# Nanobody substitutions against a Chloroflexota plasmid stabilization system protein

A proline near the start of a helix, just past a run of hydrophobic strand residues, marked the site examined on a plasmid stabilization system protein from Chloroflexota. The target sequence may represent only one domain of that protein. All structures and binding effects were computed, and experiments would be needed to confirm them.

Target: MRPSRRYRFIFAPVTREHLAAIDRQYHGLIRDVLETQLRFEPLVAVRNRQPLKRPILGAEWKIRFGPGNRFRVFYRVDEGEGSVYILAIGEKRGNTLWIGGEEIVT

Starting nanobody (VHH): EVQLVESGGGLVQPGGSLRLSCAASGGTSSSYATGWFRQAPGKEREFVAAIDSKFGNTAYADSVKGRFTISADNSKNTAYLQMNSLKPEDTAVYYCAKEEFLEPTDWGQGTLVTVSS

Folding the sequences together gives this model.
């Protein structure tokens, strides 16, 4: 595979709090998934990487991954810059999404 | 490659104010997440504040909340740290950094802030 571009990752500062709410043992997994799935093809929809029907915290896309498919990263792409903006990082617990220790409705 | 230059450090009395600047150069995009960190003598470098200049999201260390304000001017490729109500415990070398995955990847050379009578 040879994609046309390698995107830069820019993390919203608030994602420090989002990651702090996720067990540190998974921080490496989160980094690895971003590197393998968003570095080159952030705008390619597949089963675990889809555009959002409604924006979440300014994000237009999400990716799902991890044990029990419980982690979510919400992101937006600026094609002109070649950047992926990581805007929220969350965890599903049952059917409920938690971001930064806060339950997110819809 | 981006170069980061801090400025604005100096000697200030307790209760005083300083504004630090972090100018980015090197001919690349001005849309970076910028963080401020500090290192006091004999201590590890610690996070102070960060801003995403495109969306304006900020975060602060608890020790500086309410006293420090981070901002950015995209037209000048510059981030600022406004430090008010300074305490002797704020004495440190202050570094700005570009961040990837919330970890610094490029550092400035540092600017010394001394809070003392």
């Amino acid at each position: 595979m040879r994609p046309s571009r390698r995107y830069r990752f820019i993390f919203a500062p608030v994602t420090r709090e989002h990651l702090a709410a996720i067990d540190r043992q998974y921080h490496g997994l989160i980094r690895d998934v971003l590197e393998t799935q968003l570095r080159f093809e952030p705008l390619v929809a597949v089963r675990n990487r889809q555009p959002l029907k409604r924006p979440i915290l300014g994000a237009e896309w999400k990716i799902r991954f991890g044990p029990g498919n419980r982690f979510r990263v919400f992101y937006r792409v600026d094609e002109g810059e070649g950047s992926v903006y990581i805007l929220a990082i969350g965890e599903k617990r049952g059917n409920t999404l938690w971001i930064g220790g806060e339950e997110i409705v819809t | 490659e981006v170069q980061l230059v801090e400025s604005g450090g100096g000697l200030v009395q307790p209760g005083g104010s300083l504004r630090l600047s972090c100018a980015a150069s090197g001919g690349t995009s001005s849309s970076y997440a910028t963080g401020w960190f500090r290192q006091a003598p004999g201590k590890e470098r610690e996070f102070v504040a960060a801003i995403d200049s495109k969306f304006g999201n900020t975060a602060y260390a608890d020790s500086v909340k309410g006293r420090f304000t981070i901002s950015a001017d995209n037209s000048k490729n510059t981030a600022y740290l406004q430090m008010n109500s300074l305490k002797p415990e704020d004495t440190a070398v202050y570094y700005c950094a570009k961040e990837e995955f919330l970890e610094p990847t490029d550092w400035g050379q540092g600017t010394l802030v001394t809070v003392s009578s």

The model could not reliably place the starting nanobody on the target. Each design was made from the best design so far and compared with it. Numbering is sequential along each chain rather than by an antibody scheme. Residues are the nanobody's unless identified as the target's, and CDR1 to CDR3 are its three binding loops.

## Design 1: p.Asp52Arg and p.Thr58Tyr

With p.Asp52Arg and p.Thr58Tyr, both in CDR2, predicted affinity was lower. The substitutions reversed a charge and added an aromatic ring. Neither this design nor its parent had a dependable binding position, so contacts could not explain the decline. The starting design was retained.

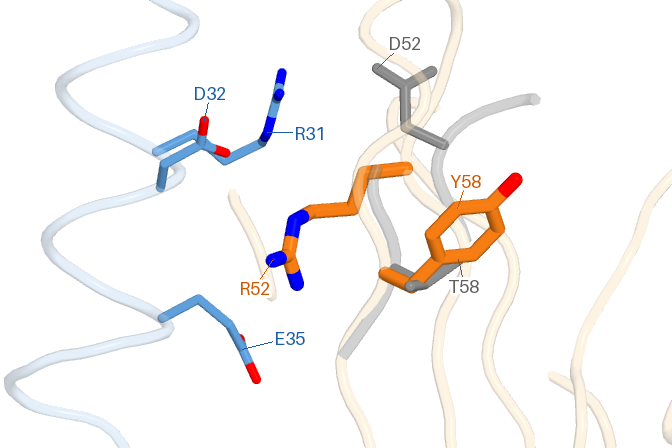
The p.Asp52Arg and p.Thr58Tyr substitutions with target Arg31, Asp32 and Glu35, the old binder laid onto the new pose (old side chains gray, new ones orange, target residues blue). Here and below, any dashes link polar atoms that lie close in one sampled model; a bond that most other predictions lack is treated as absent in the text.

## Design 2: p.Phe55Leu and p.Phe101Tyr

Combining p.Phe55Leu in CDR2 with p.Phe101Tyr in CDR3 left predicted affinity about the same. One position lost its ring and the other gained a hydroxyl, but the nanobody's placement remained uncertain. Neither change was kept.

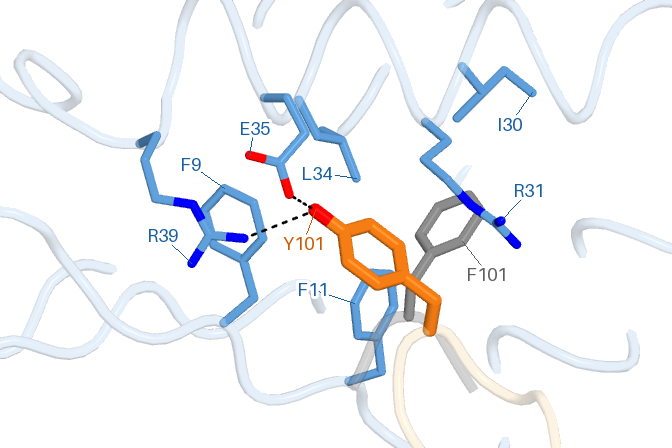
The p.Phe101Tyr substitution with target Phe9, Phe11, Arg31 and Glu35.

## Design 3: p.Ser31Asn, p.Asp52Asn and p.Glu103Ile

The design carrying p.Ser31Asn, p.Asp52Asn and p.Glu103Ile was less likely to bind, by the model. It altered each of the three loops and removed two negative charges. With no trustworthy interface to inspect, the cause was unclear, and the starting design stayed in place.

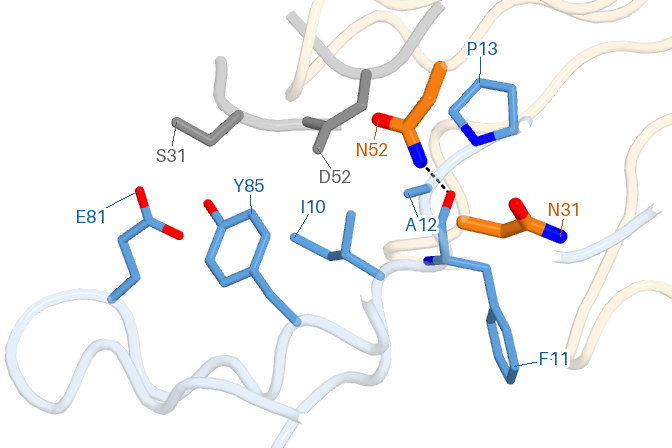
The p.Asp52Asn and p.Ser31Asn substitutions with target Ile10, Pro13, Glu81 and Tyr85.

## Design 4: p.Lys54Gly and p.Glu100Trp

Predicted affinity was lower after p.Lys54Gly in CDR2 and p.Glu100Trp in CDR3. Two charged side chains gave way to the smallest and largest amino acids. Docking was still unresolved and offered no explanation, and the pair was discarded.

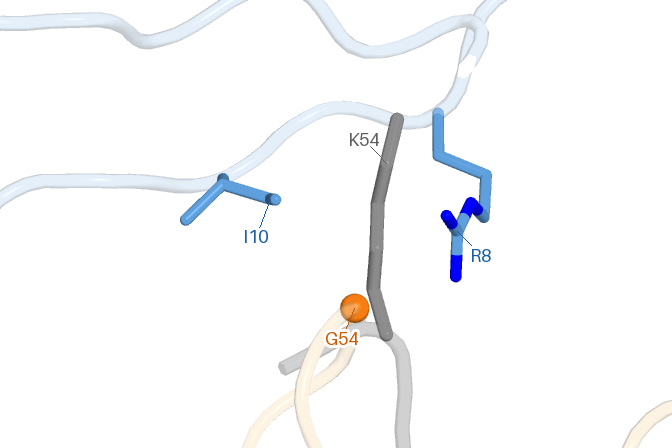
The p.Lys54Gly substitution with target Arg8 and Ile10, the old binder laid onto the new pose.

## Design 5: p.Asn57Ser and p.Phe101Tyr

Together, p.Asn57Ser and p.Phe101Tyr gave higher predicted affinity, and a defined interface appeared for the first time. In CDR2, Ser57 rested against target Ala12 and hydrogen-bonded to the backbone of target Val14, where a short polar side chain could approach closely. In CDR3, Tyr101 lay against target Phe9, Phe11 and Arg31 and hydrogen-bonded to target Glu35. Tyrosine suited this patch by offering a ring to its nonpolar surface and a hydroxyl to its acid.

Tyr101 had brought no gain alongside Leu55 in design 2, so its value may have depended on Ser57, Phe55 or both. Design 5 became the best design so far, and both substitutions were carried forward.

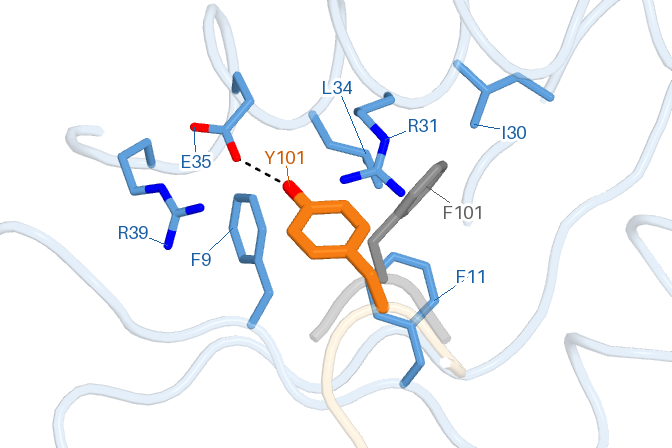
The p.Phe101Tyr substitution with target Phe9, Phe11, Arg31, Leu34 and Glu35.

## Design 6: p.Lys54Leu, p.Ser57Ile and p.Tyr101Arg

Predicted affinity was much lower with p.Lys54Leu, p.Ser57Ile and p.Tyr101Arg, and the defined binding position was lost. Lys54 had formed salt bridges with target Asp78 and Glu81 while lying against target Tyr85. Leucine could not pair with those acids, isoleucine lacked the hydroxyl of Ser57, and arginine removed the ring of Tyr101. Any of these losses could have contributed, and design 5 was retained.

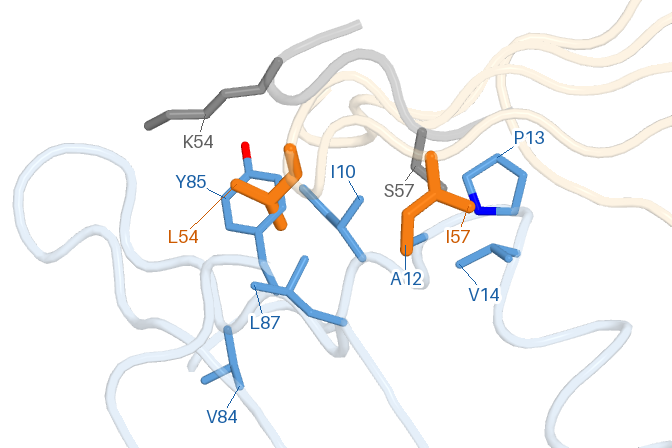
The p.Lys54Leu and p.Ser57Ile substitutions with target Ala12, Val14, Tyr85 and Leu87, the variant laid onto the earlier design's pose.

## Design 7: p.Tyr32Gly and p.Leu102Met

The pair p.Tyr32Gly and p.Leu102Met was about as likely to bind as design 5, by the model. Position 32 in CDR1 only grazed target Ile10, with or without its ring. Met102 kept the leucine's packing against target Phe11 and Arg16 and its backbone hydrogen bond to that arginine, and also reached target Leu19. Ala33 gained contact with target Pro13. The site appeared to tolerate another flexible hydrophobic residue at 102, but the added contacts brought no net benefit and neither change was adopted.

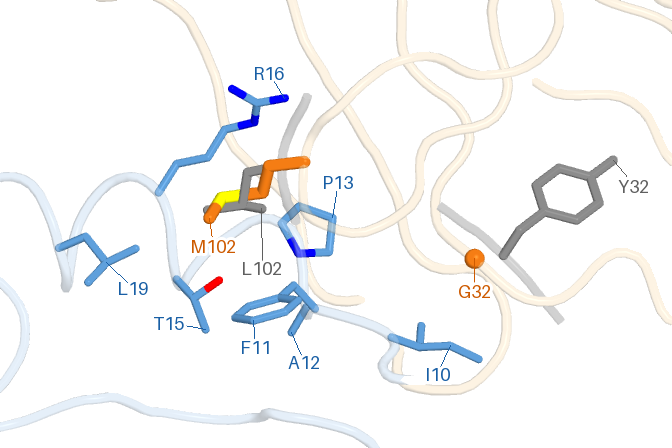
The p.Leu102Met and p.Tyr32Gly substitutions with target Ile10, Phe11, Arg16 and Leu19.

## Design 8: p.Ser30Leu, p.Lys54Tyr and p.Leu102Tyr

Introducing p.Ser30Leu, p.Lys54Tyr and p.Leu102Tyr made the nanobody far less likely to bind, by the model, which could no longer place it reliably. Leu30 could not reproduce the serine's hydrogen bond to target Arg8, and Tyr54 had no charge for the target's acidic pair. A rigid ring at 102 may also have fitted poorly between target Phe11 and Arg16. The effects could not be separated, and all three changes were dropped.

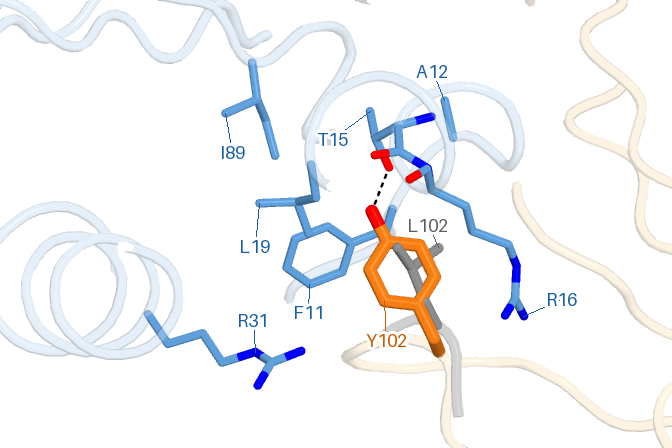
The p.Leu102Tyr substitution with target Phe11, Thr15, Arg16 and Leu19.

## Design 9: p.Phe55Ser and p.Tyr101Arg

Much lower predicted affinity followed p.Phe55Ser and p.Tyr101Arg, with no settled docking. Phe55 had covered target Arg76, Tyr85 and Leu87, a strand surface that serine was probably too small and polar to fill. Arg101 could in principle have paired with target Glu35, but it would also have brought positive charge near target Arg31. Both aromatic residues were kept.

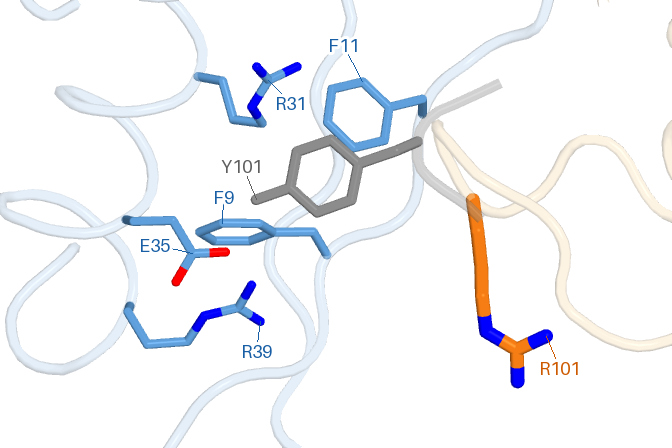
The p.Tyr101Arg substitution with target Phe9, Phe11, Arg31, Glu35 and Arg39.

## Design 10: p.Ser31Tyr and p.Ala59Ile

With p.Ser31Tyr and p.Ala59Ile, predicted affinity was far lower and the interface became uncertain. Ser31 had hydrogen-bonded to target Glu81 and Tyr85, and Ala59 in CDR2 had sat against target Pro13. Both replacements added bulk where small residues already reached the target, so crowding was a plausible cause. Design 5 remained the best design so far.

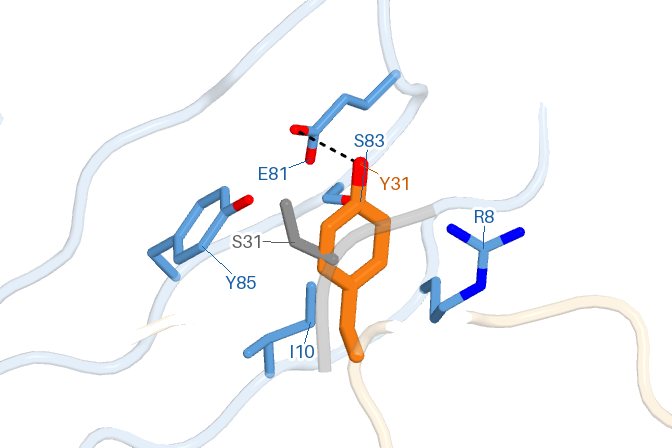
The p.Ser31Tyr substitution with target Arg8, Ile10, Glu81 and Tyr85.

## Design 11: p.Ser31Tyr, p.Ala33Trp and p.Glu99Trp

The combination of p.Ser31Tyr, p.Ala33Trp and p.Glu99Trp was much less likely to bind, by the model, and yielded no dependable complex. Ala33 had made only slight contact with target Ile10 and Phe11, but that did not necessarily mean there was room for tryptophan. Trp99 removed the CDR3 salt bridge to target Arg16, and Tyr31 again replaced a compact hydrogen-bonding residue. The set was not carried forward.

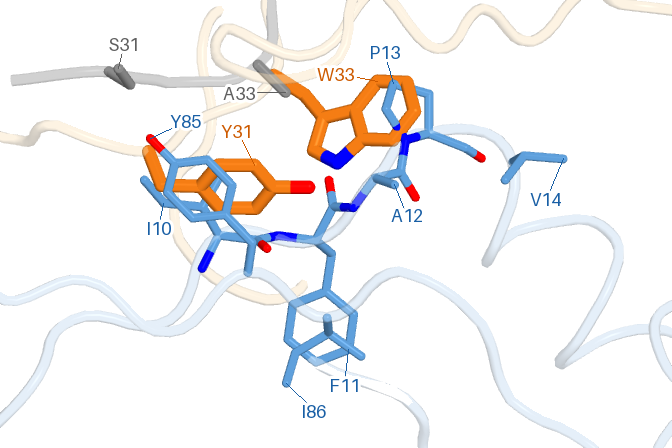
The p.Ser31Tyr and p.Ala33Trp substitutions with target Ile10, Phe11, Pro13 and Tyr85, the variant laid onto the earlier design's pose.

## Design 12: p.Tyr101Arg and p.Leu102Tyr

Predicted affinity was far lower when p.Tyr101Arg was paired with p.Leu102Tyr, and the nanobody's position was unresolved. The original side chains had both packed against target Phe11, and moving the aromatic ring one position along apparently did not preserve that fit. Every design containing Arg101 had now lost the interface, although always with other changes present. Design 5 was retained.

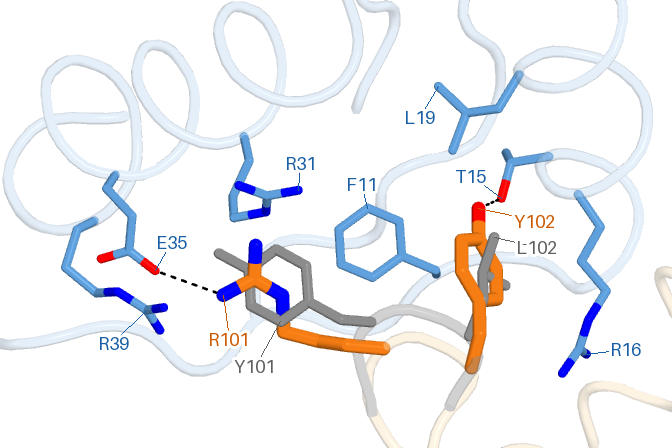
The p.Leu102Tyr and p.Tyr101Arg substitutions with target Phe11, Arg16, Arg31 and Glu35.

## Design 13: p.Ser30Glu and p.Lys54Tyr

The p.Ser30Glu and p.Lys54Tyr design was far less likely to bind, by the model. Glutamate might have complemented target Arg8, the hydrogen-bond partner of Ser30, but no reliable complex emerged to show this. As in designs 6 and 8, the decline accompanied loss of the lysine that paired with target Asp78 and Glu81, suggesting that its charge mattered. Neither change was kept.

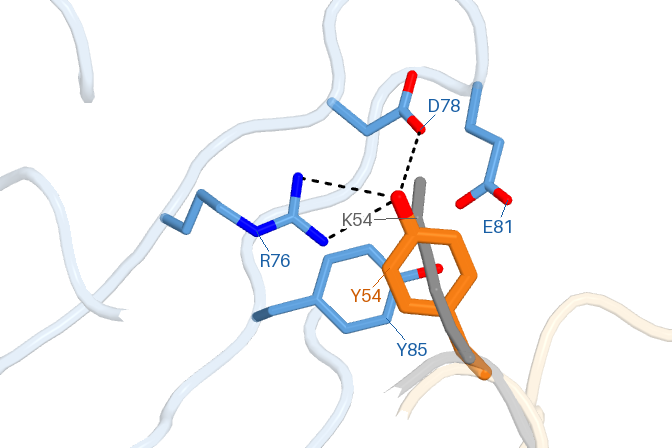
The p.Lys54Tyr substitution with target Arg76, Asp78, Glu81 and Tyr85.

## Design 14: p.Glu99Val and p.Tyr101Phe

After p.Glu99Val and p.Tyr101Phe, predicted affinity was much lower and the docking was no longer secure. Valine could not form the salt bridge to target Arg16, while phenylalanine kept the ring but lacked the hydroxyl that had bonded to target Glu35. Nonpolar surface thus seemed unable to replace these polar CDR3 contacts, although their separate contributions were unknown. Design 5 stayed in place.

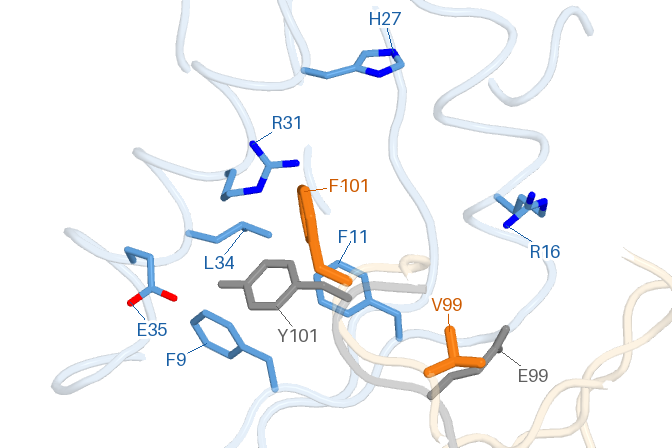
The p.Tyr101Phe and p.Glu99Val substitutions with target Phe11, Arg16, Arg31 and Glu35.

## Design 15: p.Ser31Asn and p.Tyr32Phe

The CDR1 pair p.Ser31Asn and p.Tyr32Phe gave much higher predicted affinity. Asn31 kept the serine's hydrogen bond to target Tyr85, lost the one to target Glu81, and bonded through its backbone to target Arg8. Phe32, like the tyrosine, only brushed target Ile10, while Asp52 gained packing against target Tyr85.

A modestly larger polar residue may have seated the loop better, but these small shifts did not fully explain so large a gain. Asn31 had also appeared in the lower-ranked design 3, in a different background. Both substitutions were carried forward in the new best design so far.

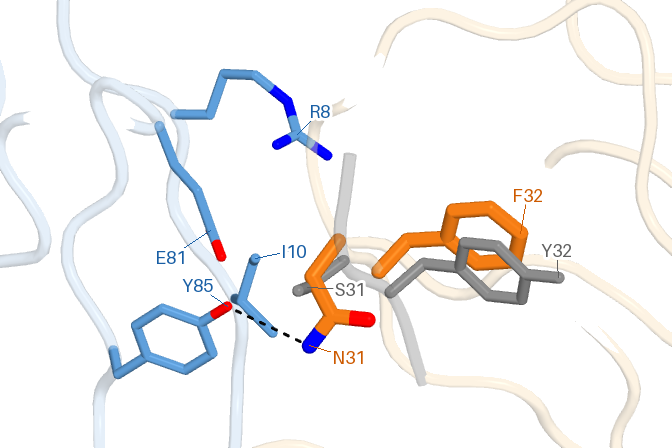
The p.Ser31Asn and p.Tyr32Phe substitutions with target Arg8, Ile10, Glu81 and Tyr85.

## Design 16: p.Ser29Val, p.Ala33Thr and p.Asp52Leu

Adding p.Ser29Val, p.Ala33Thr and p.Asp52Leu made the nanobody far more likely to bind, by the model. Asp52 had lain against target Pro13 and Tyr85, and Leu52 extended that packing to target Ile10 and Ala12. Replacing a charge with a hydrocarbon probably suited this largely nonpolar patch. Where Ala33 had made only glancing contact, Thr33 hydrogen-bonded to the backbone of target Phe11 and packed against target Pro13. Position 29 had no consistent contact before or after.

Asn31 now touched and hydrogen-bonded to target Glu81 instead of bonding to target Tyr85, and Ser30 lost its bond to target Arg8. No substitution could be credited alone, and all three entered the best design so far.

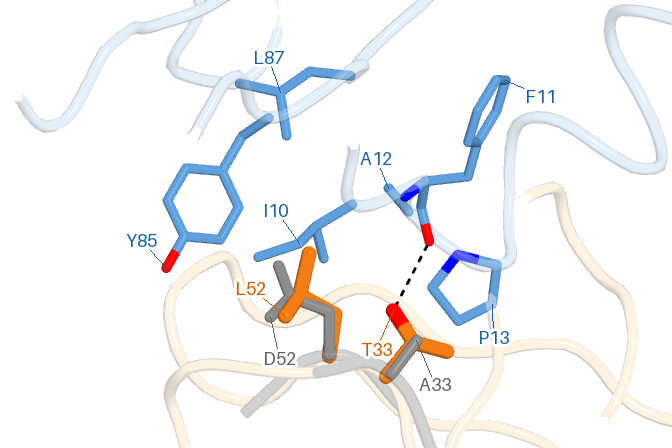
The p.Asp52Leu and p.Ala33Thr substitutions with target Ile10, Phe11, Ala12, Pro13 and Tyr85.

## Design 17: p.Leu52Ile and p.Ser57Thr

With p.Leu52Ile and p.Ser57Thr, predicted affinity was far lower and the model lost its defined binding position. Both changes preserved the general chemistry but introduced a branch next to the backbone. Leu52 and Ser57 had each packed against target Ala12, so that stretch may have left little room for a different shape. Design 16 was retained.

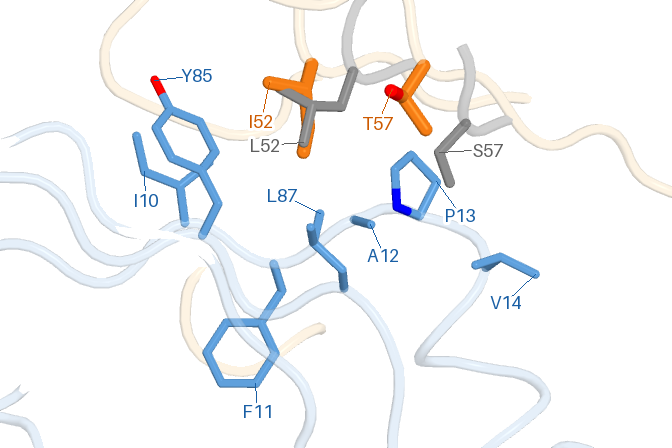
The p.Leu52Ile and p.Ser57Thr substitutions with target Ile10, Ala12, Pro13, Val14 and Tyr85.

## Design 18: p.Thr33Val, p.Leu52Met and p.Ser57Asp

The design with p.Thr33Val, p.Leu52Met and p.Ser57Asp was much less likely to bind, by the model, although it remained docked. Val33 still touched target Pro13 but had no hydroxyl for the backbone of target Phe11. Met52 kept the leucine's partners. Asp57 kept the bond to the backbone of target Val14 and spread its packing from target Ala12 to Pro13 and Val14, placing a charge against nonpolar residues.

Elsewhere, Asn31 gave up target Glu81 for a backbone bond to target Arg8, Tyr101 gained a hydrogen bond to target Arg39, and Phe55 lost target Leu87. The missing hydroxyl and the partly covered charge may have outweighed the new contacts. The set was discarded.

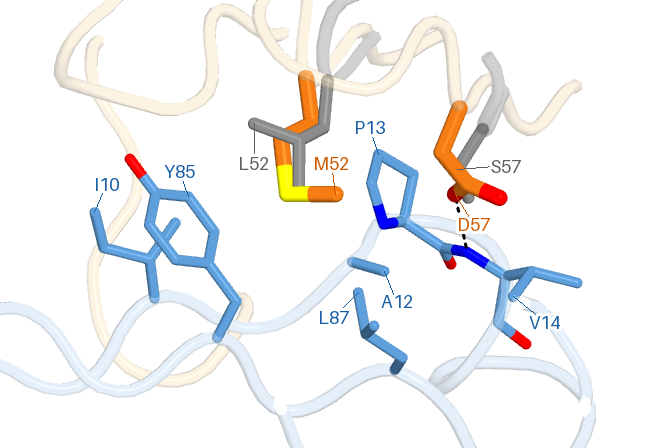
The p.Leu52Met and p.Ser57Asp substitutions with target Ile10, Ala12, Pro13, Val14 and Tyr85.

## Design 19: p.Phe32Leu and p.Ser57Leu

Predicted affinity was lower with p.Phe32Leu and p.Ser57Leu. Position 32 stayed peripheral, grazing target Arg8 as well as Ile10. Leu57 lost the serine's hydrogen bond to target Val14 and only brushed target Ala12, Pro13 and Leu87, which was the more plausible source of the decline. A close approach between the like charges of Lys98 and target Arg8 disappeared, but the design still ranked below design 16.

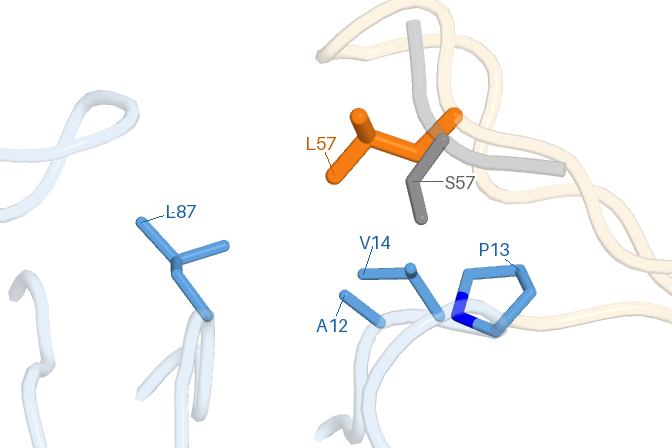
The p.Ser57Leu substitution with target Ala12, Pro13, Val14 and Leu87.

## The final design and what the predictions favor

Design 16 was the best overall, with a confidently modelled interface and much higher predicted affinity than the start. It carried p.Ser29Val, p.Ser31Asn, p.Tyr32Phe, p.Ala33Thr, p.Asp52Leu, p.Asn57Ser and p.Phe101Tyr.

Final nanobody: EVQLVESGGGLVQPGGSLRLSCAASGGTVSNFTTGWFRQAPGKEREFVAAILSKFGSTAYADSVKGRFTISADNSKNTAYLQMNSLKPEDTAVYYCAKEEYLEPTDWGQGTLVTVSS

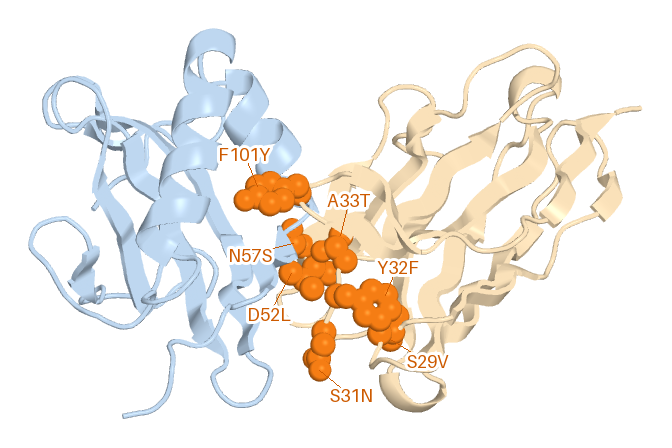
The whole final complex, with the target pale blue, the binder pale orange and side chains that differ from the start as orange spheres.

The predictions favored a close fit around target Ile10 to Val14. Leu52 supplied hydrophobic packing, Ala50 and Ala59 sat against target Pro13, and the small hydroxyl-bearing Thr33 and Ser57 bonded to the target backbone. On one flank, aromatic Phe55 covered target Gly58, Arg76, Tyr85 and Leu87, positive Lys54 paired with target Asp78 and Glu81, and compact, polar Asn31 also bonded to that glutamate. On the other, Tyr101 offered a ring to target Phe9 and Phe11 and a hydroxyl to target Glu35. Target Arg16 met acidic Glu99, aliphatic Leu102 and framework Phe47. Positions 29 and 32 made little direct contact, and the likely repulsion between Lys98 and target Arg8 remained.

Because substitutions were always made in groups, the preference at any one position was an inference. The predictions disfavored designs with large side chains at 31, 33 or 59, loss of charge at 54 or 99, serine at 55, arginine at 101 or tyrosine at 102. They also disfavored those that reshaped Leu52 or put a branched, hydrophobic or charged residue at 57. They favored closely fitted nonpolar contacts at the center, anchored by short hydrogen-bonding side chains and flanked by aromatic rings and complementary charges.